# Reading an antibody interface on a DUF5076 domain protein

The antibody covers a surface built from a helix and the loops beside it. Charged side chains, both acidic and basic, ring a smaller nonpolar patch. The target is a DUF5076 domain-containing protein from Caulobacteraceae. The binder is an antibody variable region, with one heavy and one light chain. Every structure and every binding outcome below was computed by a model; none was measured in a laboratory.

Target sequence: MKSIGIPPAALEDEKSVEMARVWVARKGLHCVLNIGTYRNSKIREAKAWGVMLADMARHIGDALAAEGFEEDAASALEEVRRAMAQELDAPTSAASGEFRRTKQ

Starting antibody, heavy then light chain: VH: EVQLVESGGGVVQPGRSLRLSCAASGFTFDDYNMHWVRQAPGKGPEWVAVIFYKSSTSHSADSVKGRFTISRDNSFNTLYLQMNSLGPEDTAVYYCARERDTPLPEGLLGPLDFWGQGTLVTVSS VL: QSVLTQPPSVSGAPGQRVTISCTGSSSNIGGFDLVHWYQQLPGRAPKLLIFDNDDRASGVPDRFSGSKSGTSASLAITGLQTEDEAYYYCQSAYLFRATVVFGGGTKVTVL

Predicted complex (target, then binder):
């Protein structure tokens, strides 16, 4: 199995929730998203996803810099931001993926 | 009836350590995130730290990170705050507070629905 | 200095309406989806008044109400009474951060 392990914090919290799985497979990007987790909340779900994506982008920038693949974290993050904006504005491929509804 | 009773405050010199305790009763202590919040004279509350339900996982404010450690003993329904390297800026009333139980999917710490009456810590030479 | 900005004071005569604002920082880390309000009577610990923007805590009269728009929240007290003279604090947190922030507080004076 090539999956990445569950983070310790999620293993330790019986209420934890997996929000997404992202795989490179068959030369494409395949996503399974846990949609609807905020339906009983006053938090707007689109905003929650936006914050999660921004946090991931910052962590990617930090990791690329720490491994020496980028000059520094700020430069790495700016490249992530630029590529994301470009792809959202002019997609090179249709999004591929599935979602699952949070059970009641 | 929910009760939170803090103890361990007092007058200490700069650089010294102090340990606060909070005795909890009237609810299932294990099931709640617990917090310390302090209030300097004439100022508003300042959040200090949280420790998660059934866990040793904790987070603290940058102003106390590395100096203060929050912990809990679920067997004795007691919350602790170990305060090291105390300075005058740490002078405050320290409150023990319970976080209202809220669904995890929000990804936010919730409101503090019960507070103790606080214990005064004065750091003075 | 506080991440959440409140006016230092507001005042009103008995029976009047007062409002208290709570403004977070824009954009990076200062946005708030849910705001809570606390009342602190003189010599007492803070007490939860309003949570999740507009829900009243148990025992809180309906003359207290909360609202939120964008990165700002408001607490309204209608039918102002002398016992409402207190400090009021807003509070929020950040999405996916284990961090709590409070406003600097607003003293309500009943004239």
């Amino acid at each position: 199995m090539k999956s990445i392990g569950i983070p310790p914090a999620a293993l330790e919290d019986e209420k934890s929730v997996e929000m997404a799985r992202v795989w490179v497979a068959r030369k494409g990007l395949h996503c399974v998203l846990n949609i609807g987790t905020y339906r009983n909340s006053k938090i707007r779900e689109a905003k929650a996803w936006g914050v999660m994506l921004a946090d991931m982008a910052r962590h990617i920038g930090d990791a690329l810099a720490a491994e020496g693949f980028e000059e520094d974290a700020a430069s790495a993050l700016e490249e992530v931001r630029r590529a994301m904006a470009q792809e959202l504005d002019a997609p090179t491929s249709a999004a591929s993926g599935e979602f699952r509804r949070t059970k009641q | 009836e929910v009760q939170l009773v803090e103890s361990g405050g007092g007058v200490v010199q700069p650089g010294r350590s102090l340990r606060l305790s909070c005795a909890a009763s009237g609810f299932t202590f294990d099931d709640y995130n617990m917090h310390w919040v302090r209030q300097a004279p004439g100022k508003g509350p300042e959040w200090v730290a949280v420790i998660f339900y059934k866990s040793s996982t904790s987070h603290s404010a940058d102003s106390v990170k590395g100096r203060f450690t929050i912990s809990r003993d679920n067997s004795f329904n007691t919350l602790y705050l170990q305060m090291n390297s105390l300075g005058p800026e740490d002078t405050a009333v320290y409150y023990c507070a319970r976080e209202r139980d809220t669904p995890l999917p929000e990804g936010l710490l919730g409101p503090l629905d019960f507070w103790g009456q606080g214990t005064l810590v004065t750091v003075s030479s | 200095q506080s991440v959440l900005t409140q006016p230092p004071s507001v005042s009103g005569a008995p029976g009047q309406r007062v409002t208290i604002s709570c403004t977070g920082s824009s954009s990076n880390i200062g946005g708030f989806d849910l705001v809570h309000w606390y009342q602190q009577l003189p010599g007492r610990a803070p007490k939860l008044l309003i949570f999740d923007n507009d829900d009243r805590a148990s025992g809180v009269p309906d003359r207290f109400s909360g609202s939120k728009s964008g990165t700002s929240a408001s607490l309204a007290i209608t039918g102002l009474q002398t016992e409402d003279e207190a400090y009021y604090y807003c509070q929020s947190a950040y999405l996916f951060r284990a961090t709590v922030v409070f406003g600097g507080g607003t003293k309500v004076t009943v004239l």

Residues are numbered sequentially along each chain, not by an antibody scheme. In the starting model, the second heavy-chain CDR loop meets target D13, E14 and K15, and the third reaches K15 and the loop from T37 to I43. The light chain sets acids against target K42 and K47, and places L95 and F96 on the nonpolar patch around A48, V51 and M52. Each design below is compared with the parent, the best design so far. The first parent is the starting antibody.

## 1. Heavy-chain L104K with light-chain F32Y and F96L

Would the variant carrying heavy-chain L104K, light-chain F32Y and light-chain F96L be predicted to bind the target less well than the parent?

Yes, far less well, so the parent is unchanged. In the parent, heavy-chain L104 packs against target K15, light-chain F96 covers A48, V51 and M52, and light-chain F32 only grazes K47. The variant's modelled pose is too uncertain to show what replaces these contacts. One plausible factor is charge, since K104 would bring a second positive group towards K15. The three substitutions cannot be separated.

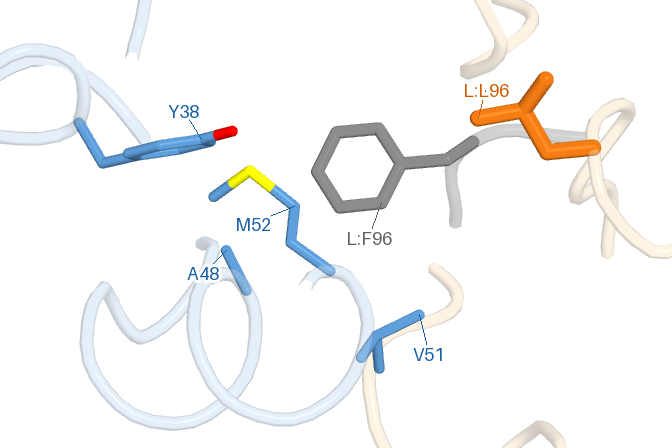
Close-up of light-chain F96L laid onto the earlier design's pose, with the old side chain gray, the new one orange, and target Y38, A48, V51 and M52 blue. Dashes in these pictures mark polar contacts in a single prediction; only those that persist from model to model count as bonds in the text.

## 2. Heavy-chain P105T with light-chain D33A and L95R

True or false: with heavy-chain P105T, light-chain D33A and light-chain L95R, the variant and the parent are predicted to bind about equally?

False; the variant is predicted to bind far worse, and the parent stays. Heavy-chain P105 had packed on target T37 and bonded to Y38 through its backbone. Light-chain D33 had paired with K47, and L95 had packed on I43 and V51. No trustworthy pose shows the new contacts. R95 may be a poor fit because it puts a positive charge where a nonpolar side chain had been, but any of the three could contribute.

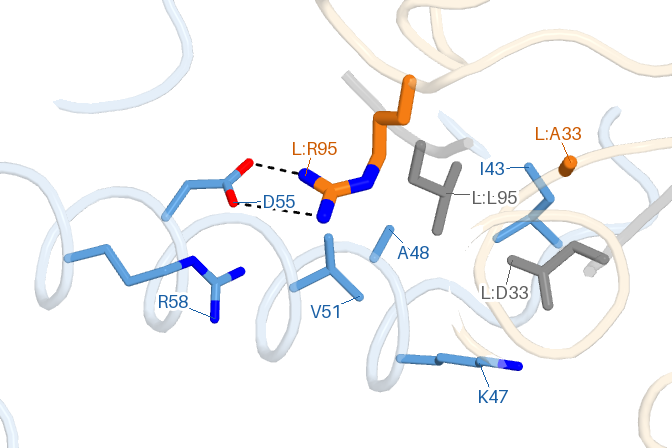
Close-up of light-chain L95R and D33A, with target I43, K47, A48, V51, D55 and R58.

## 3. Heavy-chain P103D and E106K with light-chain N53W

I'm deciding whether to order the variant with heavy-chain P103D, heavy-chain E106K and light-chain N53W. Is it predicted to bind better or worse than the parent?

Better, and all three substitutions carry forward into a new parent. Heavy-chain E106, in the third CDR loop, had hydrogen-bonded to target S41 and packed on I43. K106 instead packs on V17, T37 and Y38, bonds to Y38 through its own backbone, and reaches the backbone of K15 with its side chain. Light-chain W53, in the second CDR loop, now packs on K42, where N53 made no steady contact. D103 only grazes K15. The broader contact at 106 and the new aromatic surface at 53 may both help, but the gain belongs to the set.

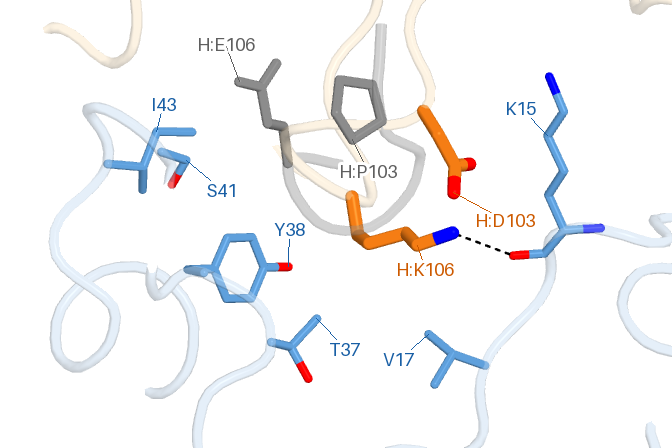
Close-up of heavy-chain E106K and P103D, with target K15, V17, T37, Y38, S41 and I43.

## 4. Heavy-chain D103K with light-chain G30V

How should the variant with heavy-chain D103K and light-chain G30V be ranked against the parent in predicted binding?

About level with it, so neither substitution is kept. Heavy-chain D103 barely met target K15, and K103 makes no steady contact. Light-chain V30, in the first CDR loop, forms a backbone hydrogen bond to K47, where G30 only brushed past. Elsewhere, heavy-chain K106 loses its packing on V17. Reversing the charge at 103 probably costs little because so little contact was there to lose.

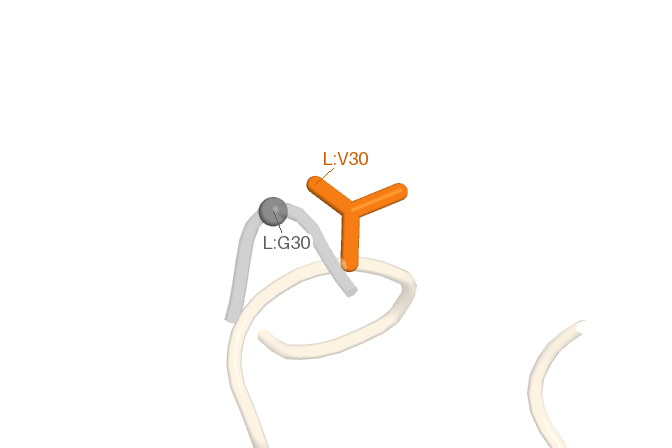
Close-up of light-chain G30V, with no target residue close enough to be drawn.

## 5. Heavy-chain P105K with light-chain D54E and F96Y

Would heavy-chain P105K, light-chain D54E and light-chain F96Y together be predicted to make the antibody bind less well than the parent?

Yes, less well; the parent stays. Heavy-chain P105 packed on target Y38, S41 and I43, while K105 keeps only I43. Light-chain E54 preserves the salt bridge that D54 made with K42. Light-chain Y96 still packs on V51 and M52 and adds a hydrogen bond to Y38. That extra bond does not rescue the design, perhaps because tyrosine's polar group suits a nonpolar patch less well than phenylalanine. The combination leaves the main cause open.

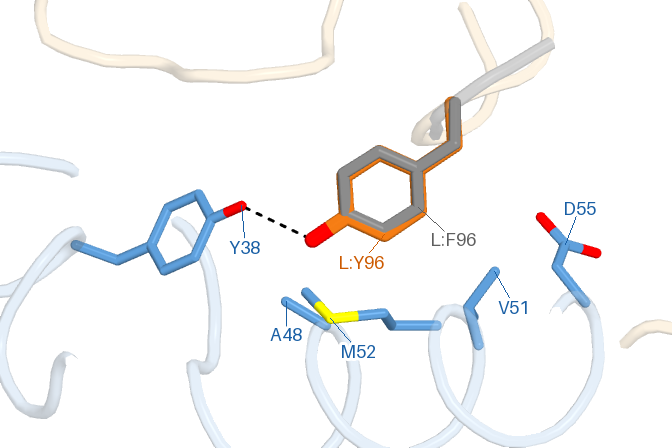
Close-up of light-chain F96Y, with target Y38, A48, V51, M52 and D55.

## 6. Light-chain G30S and D33Y

True or false: the variant with light-chain G30S and D33Y is predicted to bind the target about as well as the parent?

True, about equally, and the parent is unchanged. Both positions lie in the first light-chain CDR loop. D33 held target K47 by a salt bridge; Y33 gives that up but packs on K47 and I43. S30 grazes K47 just as G30 did. Light-chain L95 loses its packing on I43. A likely reading is that the aromatic ring's contact makes up for the missing charge.

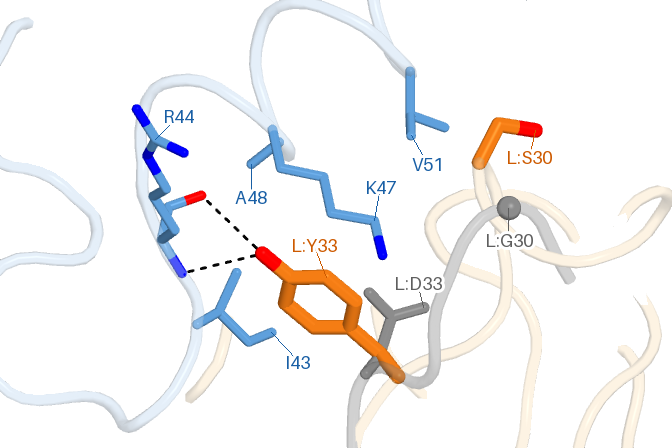
Close-up of light-chain D33Y and G30S, with target I43, R44, K47, A48 and V51.

## 7. Light-chain D33Q and L34W

I'm deciding whether to order the variant with light-chain D33Q and L34W. Is its predicted binding better or worse than the parent's?

Worse, so neither substitution is adopted. Q33 makes no steady contact, whereas D33 had a salt bridge with target K47. Next to it, W34 packs on both K42 and I43, where L34 had packed on I43 alone. Heavy-chain K106 also loses V17. The lost charge pairing, with nothing in its place, is a reasonable suspect, although W34 changed at the same time.

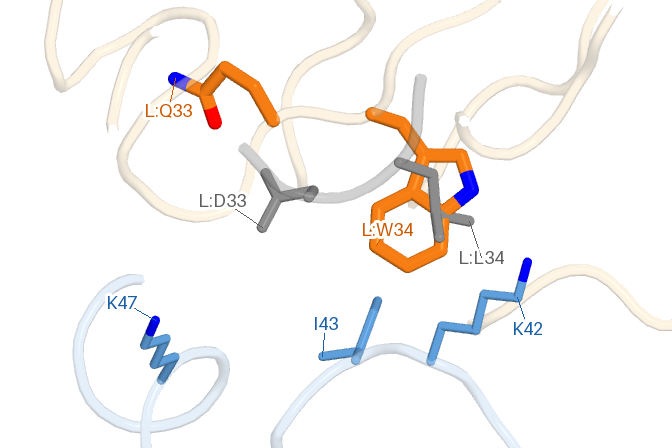
Close-up of light-chain L34W and D33Q, with target K42, I43 and K47.

## 8. Light-chain A98P and V100I

Where does the variant with light-chain A98P and V100I rank against the parent in predicted binding?

Above it, and both substitutions join the new parent. Neither position, in the third light-chain CDR loop, touches the target steadily before or after. The one recorded change nearby is a loss: light-chain L95 no longer packs on target I43. The contacts therefore do not explain the gain. Proline is a rigid residue, so it might steady the loop, but that is only a guess.

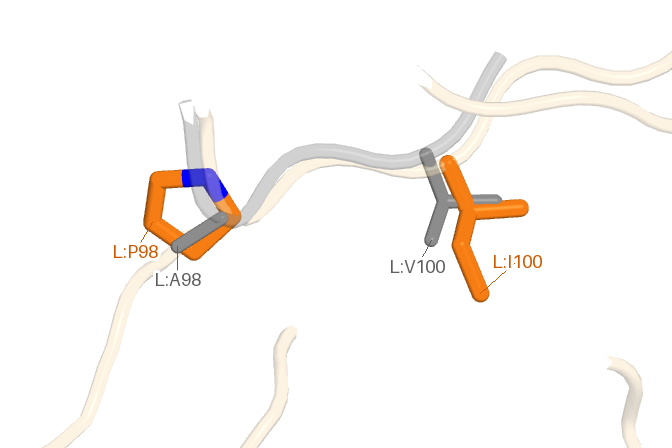
Close-up of light-chain A98P and V100I, with no target residue close enough to be drawn.

## 9. Heavy-chain L104S with light-chain L34M

Would the variant with heavy-chain L104S and light-chain L34M be predicted to bind less well than the parent?

No, about as well; the parent stays. Heavy-chain L104 now only grazes target T37, and S104 makes no steady contact. Light-chain M34 keeps the packing on I43 but drops K42. Small gains appear elsewhere, including heavy-chain L108 on I43 and light-chain L95 on V51, while light-chain D33 stops packing on I43. Methionine is nonpolar like leucine, which probably makes that exchange easy to tolerate.

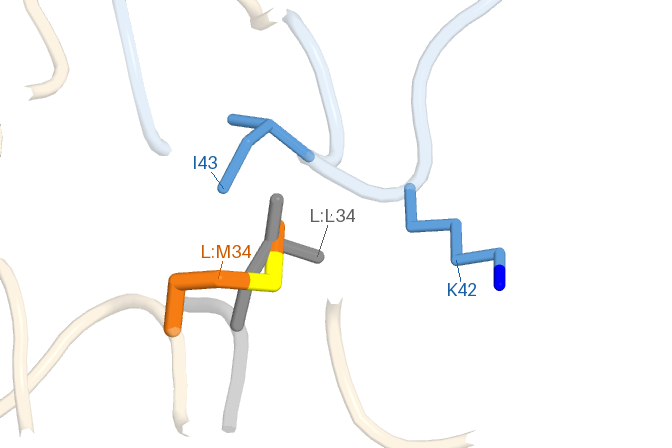
Close-up of light-chain L34M, with target K42 and I43.

## 10. Heavy-chain S55Q with light-chain D54N and F96I

True or false: heavy-chain S55Q, light-chain D54N and light-chain F96I together leave predicted binding about equal to the parent's?

False; the variant is predicted to bind far worse, and the parent holds. Heavy-chain S55 hydrogen-bonded to target E12, while Q55 only packs on it. Light-chain N54 keeps a hydrogen bond to K42 but has no charge to form D54's salt bridge. I96 still packs on V51 and M52. Heavy-chain K106 also loses its side-chain bond to the K15 backbone. The missing charge opposite K42 may matter, but no single substitution can be blamed.

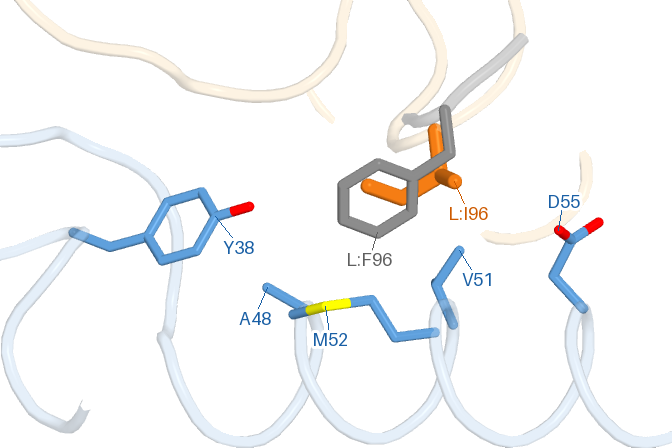
Close-up of light-chain F96I, with target Y38, A48, V51, M52 and D55.

## 11. Heavy-chain P105F with light-chain G30Q and G31Q

I'm deciding whether to order the variant with heavy-chain P105F, light-chain G30Q and light-chain G31Q. Is it predicted to bind better or worse than the parent?

Neither; it is about the same, and nothing carries forward. Heavy-chain P105 packed on target Y38 and I43, while F105 merely skims K15, V17 and T37. Light-chain Q30 retains the backbone hydrogen bond to K47, and Q31 loses G31's faint touch there. Heavy-chain K106 gives up its bond to the K15 backbone, yet light-chain L95 gains packing on I43 and V51. Those nonpolar gains may offset the losses.

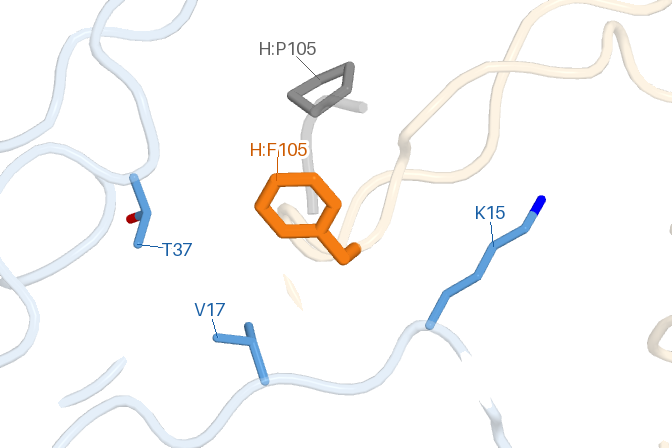
Close-up of heavy-chain P105F, with the old binder laid onto the new pose and target K15, V17 and T37.

## 12. Heavy-chain D103P and K106L

How should the variant with heavy-chain D103P and K106L rank against the parent in predicted binding?

About level, so the parent is kept. D103 had packed on target K15, and P103 makes no steady contact. L106 loses the side-chain bond to the K15 backbone and the packing on V17 and T37. It keeps the backbone hydrogen bond to Y38, still packs on Y38, and adds S41 and I43. Nonpolar leucine probably compensates by settling against nonpolar I43.

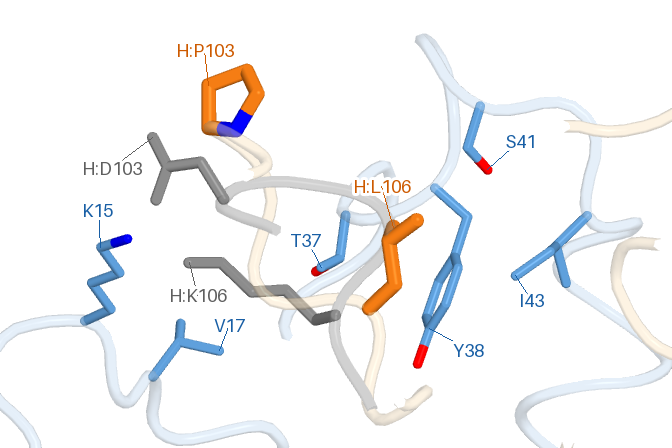
Close-up of heavy-chain K106L and D103P, with target K15, V17, T37, Y38, S41 and I43.

## 13. Heavy-chain D103E with light-chain G31V

Would heavy-chain D103E combined with light-chain G31V be predicted to weaken binding relative to the parent?

No, it is predicted to bind about as well, and the parent remains. E103 packs on target K15 just as D103 did. Light-chain V31 has no steady contact, where G31 only grazed K47. Aspartate and glutamate carry the same negative charge, so a neutral result at 103 is unsurprising.

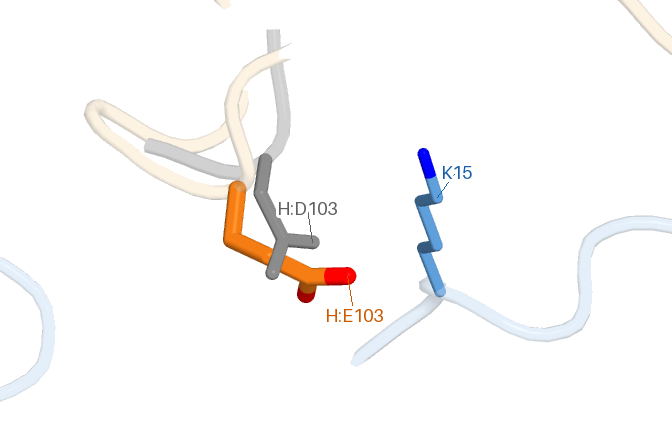
Close-up of heavy-chain D103E, with target K15.

## 14. Light-chain G30Y and L95Y

True or false: with light-chain G30Y and L95Y, the variant is predicted to bind about as well as the parent?

False; it is predicted to bind worse, so both substitutions are dropped. Y30 loses G30's backbone hydrogen bond to target K47 and only skims K47 and V51. Y95 packs on I43, A48 and V51, more than L95, which had only A48. Meanwhile, heavy-chain K106 loses its packing on T37 and Y38. Two bulky side chains may disturb the fit more than the added packing helps, though the pair cannot be separated.

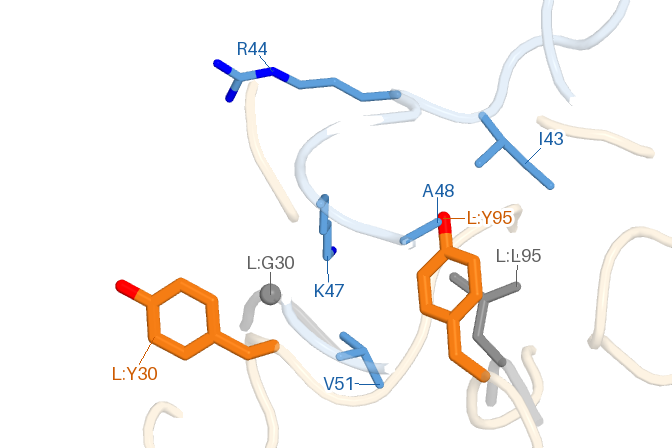
Close-up of light-chain L95Y and G30Y, with target I43, R44, K47, A48 and V51.

## 15. Heavy-chain S55N and T57R with light-chain F96W

I'm deciding whether to order the variant with heavy-chain S55N, heavy-chain T57R and light-chain F96W. Is it predicted to bind better or worse than the parent?

Far worse; the parent stands. In the second heavy-chain CDR loop, S55 and T57 each hydrogen-bonded to target E12. N55 makes no steady contact, while R57 forms a salt bridge with E12 and packs on A9. Light-chain W96 adds Y38 and a side-chain bond to the A48 backbone. Even so, heavy-chain K54 loses its salt bridge with E14. The larger side chains at 57 and 96 may shift the fit, but the cause is not isolated.

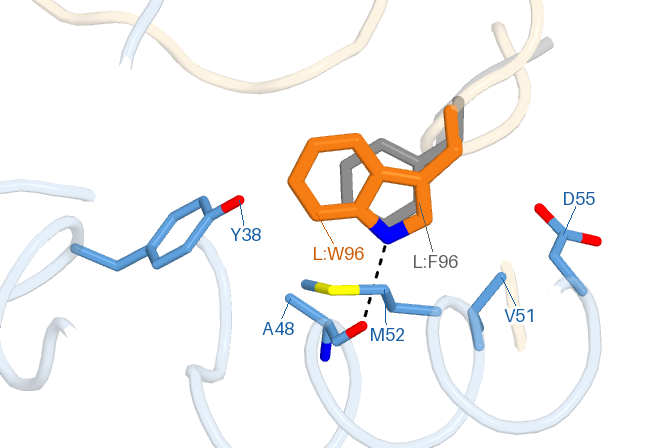
Close-up of light-chain F96W, with target Y38, A48, V51, M52 and D55.

## 16. Heavy-chain K106E with light-chain L34W

Where should the variant with heavy-chain K106E and light-chain L34W be placed against the parent in predicted binding?

Far below it, so the parent is unchanged. E106 hydrogen-bonds to target S41 and packs on S41 and I43, but gives up K106's contacts with K15, V17, T37 and Y38, including the backbone bond to Y38. Light-chain W34 packs on K42 and I43, as L34 did. The contacts lost at 106 are the likelier explanation, although W34's extra bulk cannot be excluded.

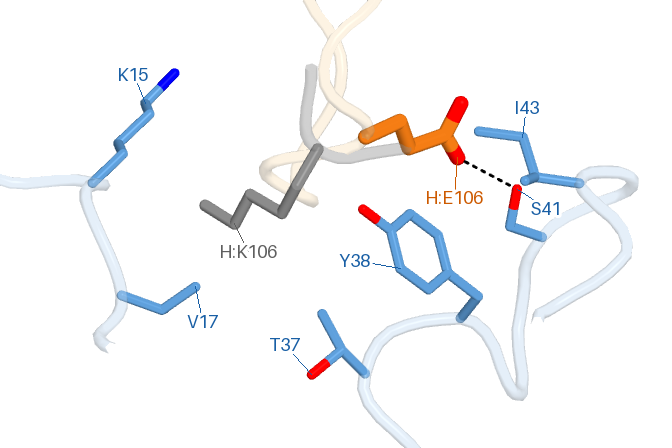
Close-up of heavy-chain K106E, with target K15, V17, T37, Y38, S41 and I43.

## 17. Heavy-chain Y53F and L104I with light-chain F96I

Would the variant with heavy-chain Y53F, heavy-chain L104I and light-chain F96I be predicted to bind less well than the parent?

Yes, far less well, and none of the three is kept. Heavy-chain F53 still packs on target D13, E14 and K15, but loses Y53's hydrogen bonds to D13 and to the K15 backbone. I104 loses a faint touch on T37. Light-chain I96 keeps V51 and M52 and adds D55. Phenylalanine has no hydroxyl group, which accounts for the missing bonds at 53 and may explain part of the drop.

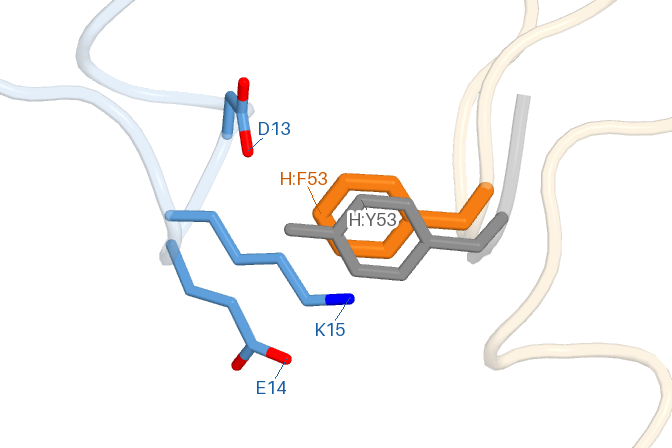
Close-up of heavy-chain Y53F, with target D13, E14 and K15.

## 18. Heavy-chain P105R and K106P

True or false: heavy-chain P105R and K106P together leave predicted binding about equal to the parent's?

False; the variant is predicted to bind better, and both substitutions are adopted. R105 only skims target I43, where P105 packed on Y38 and I43. P106 loses the side-chain bond to the K15 backbone and the packing on V17, but keeps T37, Y38 and the backbone bond to Y38. Around them, heavy-chain L104 gains a backbone bond to S41, L108 packs on I43, and light-chain L95 exchanges A48 for I43. The resettled loop may be what helps; the pair shares the credit.

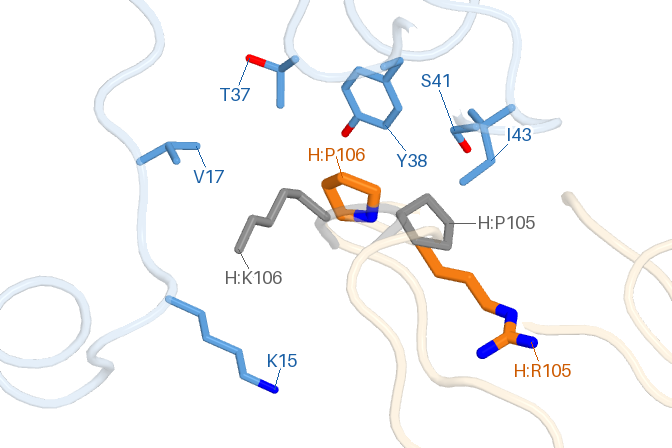
Close-up of heavy-chain K106P and P105R, with target K15, V17, T37, Y38, S41 and I43.

This last design is the best overall. It combines heavy-chain P103D, P105R and E106P with light-chain N53W, A98P and V100I. It is predicted to bind far better than the starting antibody, and its modelled interface is moderately confident.

Final antibody, heavy then light chain: VH: EVQLVESGGGVVQPGRSLRLSCAASGFTFDDYNMHWVRQAPGKGPEWVAVIFYKSSTSHSADSVKGRFTISRDNSFNTLYLQMNSLGPEDTAVYYCARERDTDLRPGLLGPLDFWGQGTLVTVSS VL: QSVLTQPPSVSGAPGQRVTISCTGSSSNIGGFDLVHWYQQLPGRAPKLLIFDWDDRASGVPDRFSGSKSGTSASLAITGLQTEDEAYYYCQSAYLFRPTIVFGGGTKVTVL

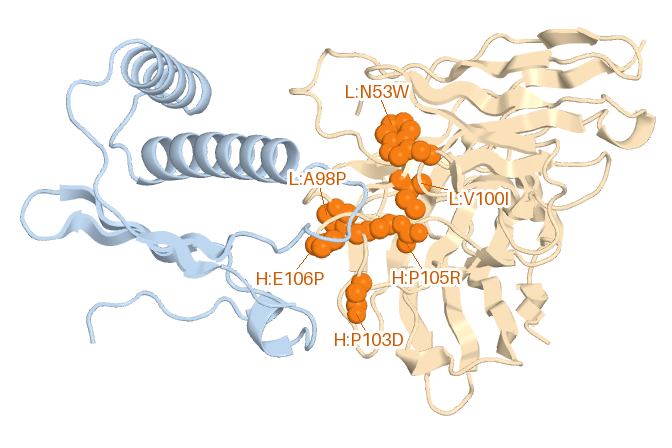
The whole final complex, with the target pale blue, the binder pale orange, and the side chains that differ from the start shown as orange spheres.

## What this target wants from a binder

The predictions favor matching each part of the surface in kind. Target K42 and K47 call for acids or aromatic surface. Light-chain D54 and D55 pair with K42, W53 packs on it, and D33 pairs with K47. At 33, tyrosine was tolerated, while alanine and glutamine appeared only in weaker designs.

The nonpolar patch favors phenylalanine at light-chain 96. Leucine, isoleucine, tyrosine and tryptophan there all came in weaker designs, though always with other substitutions. Leucine is the safer choice at 95, where arginine and tyrosine both came in weaker designs. At 34, leucine or methionine looks safer than tryptophan.

On the heavy chain, Y53 should keep its hydroxyl for target D13 and K15, K54 its charge for E14, and S55 and T57 their small polar side chains for E12. Evidence against changing 53, 55 and 57 comes only from combined substitutions.

The third heavy-chain loop is more forgiving. Position 103 accepts several side chains. At 106, lysine, leucine and proline all keep the backbone bond to Y38, while glutamate looks poor. Position 105 follows no simple charge rule: lysine came in a weaker design and arginine in a better one. Finally, light-chain 98 and 100 show that residues without direct contact can still matter to the prediction.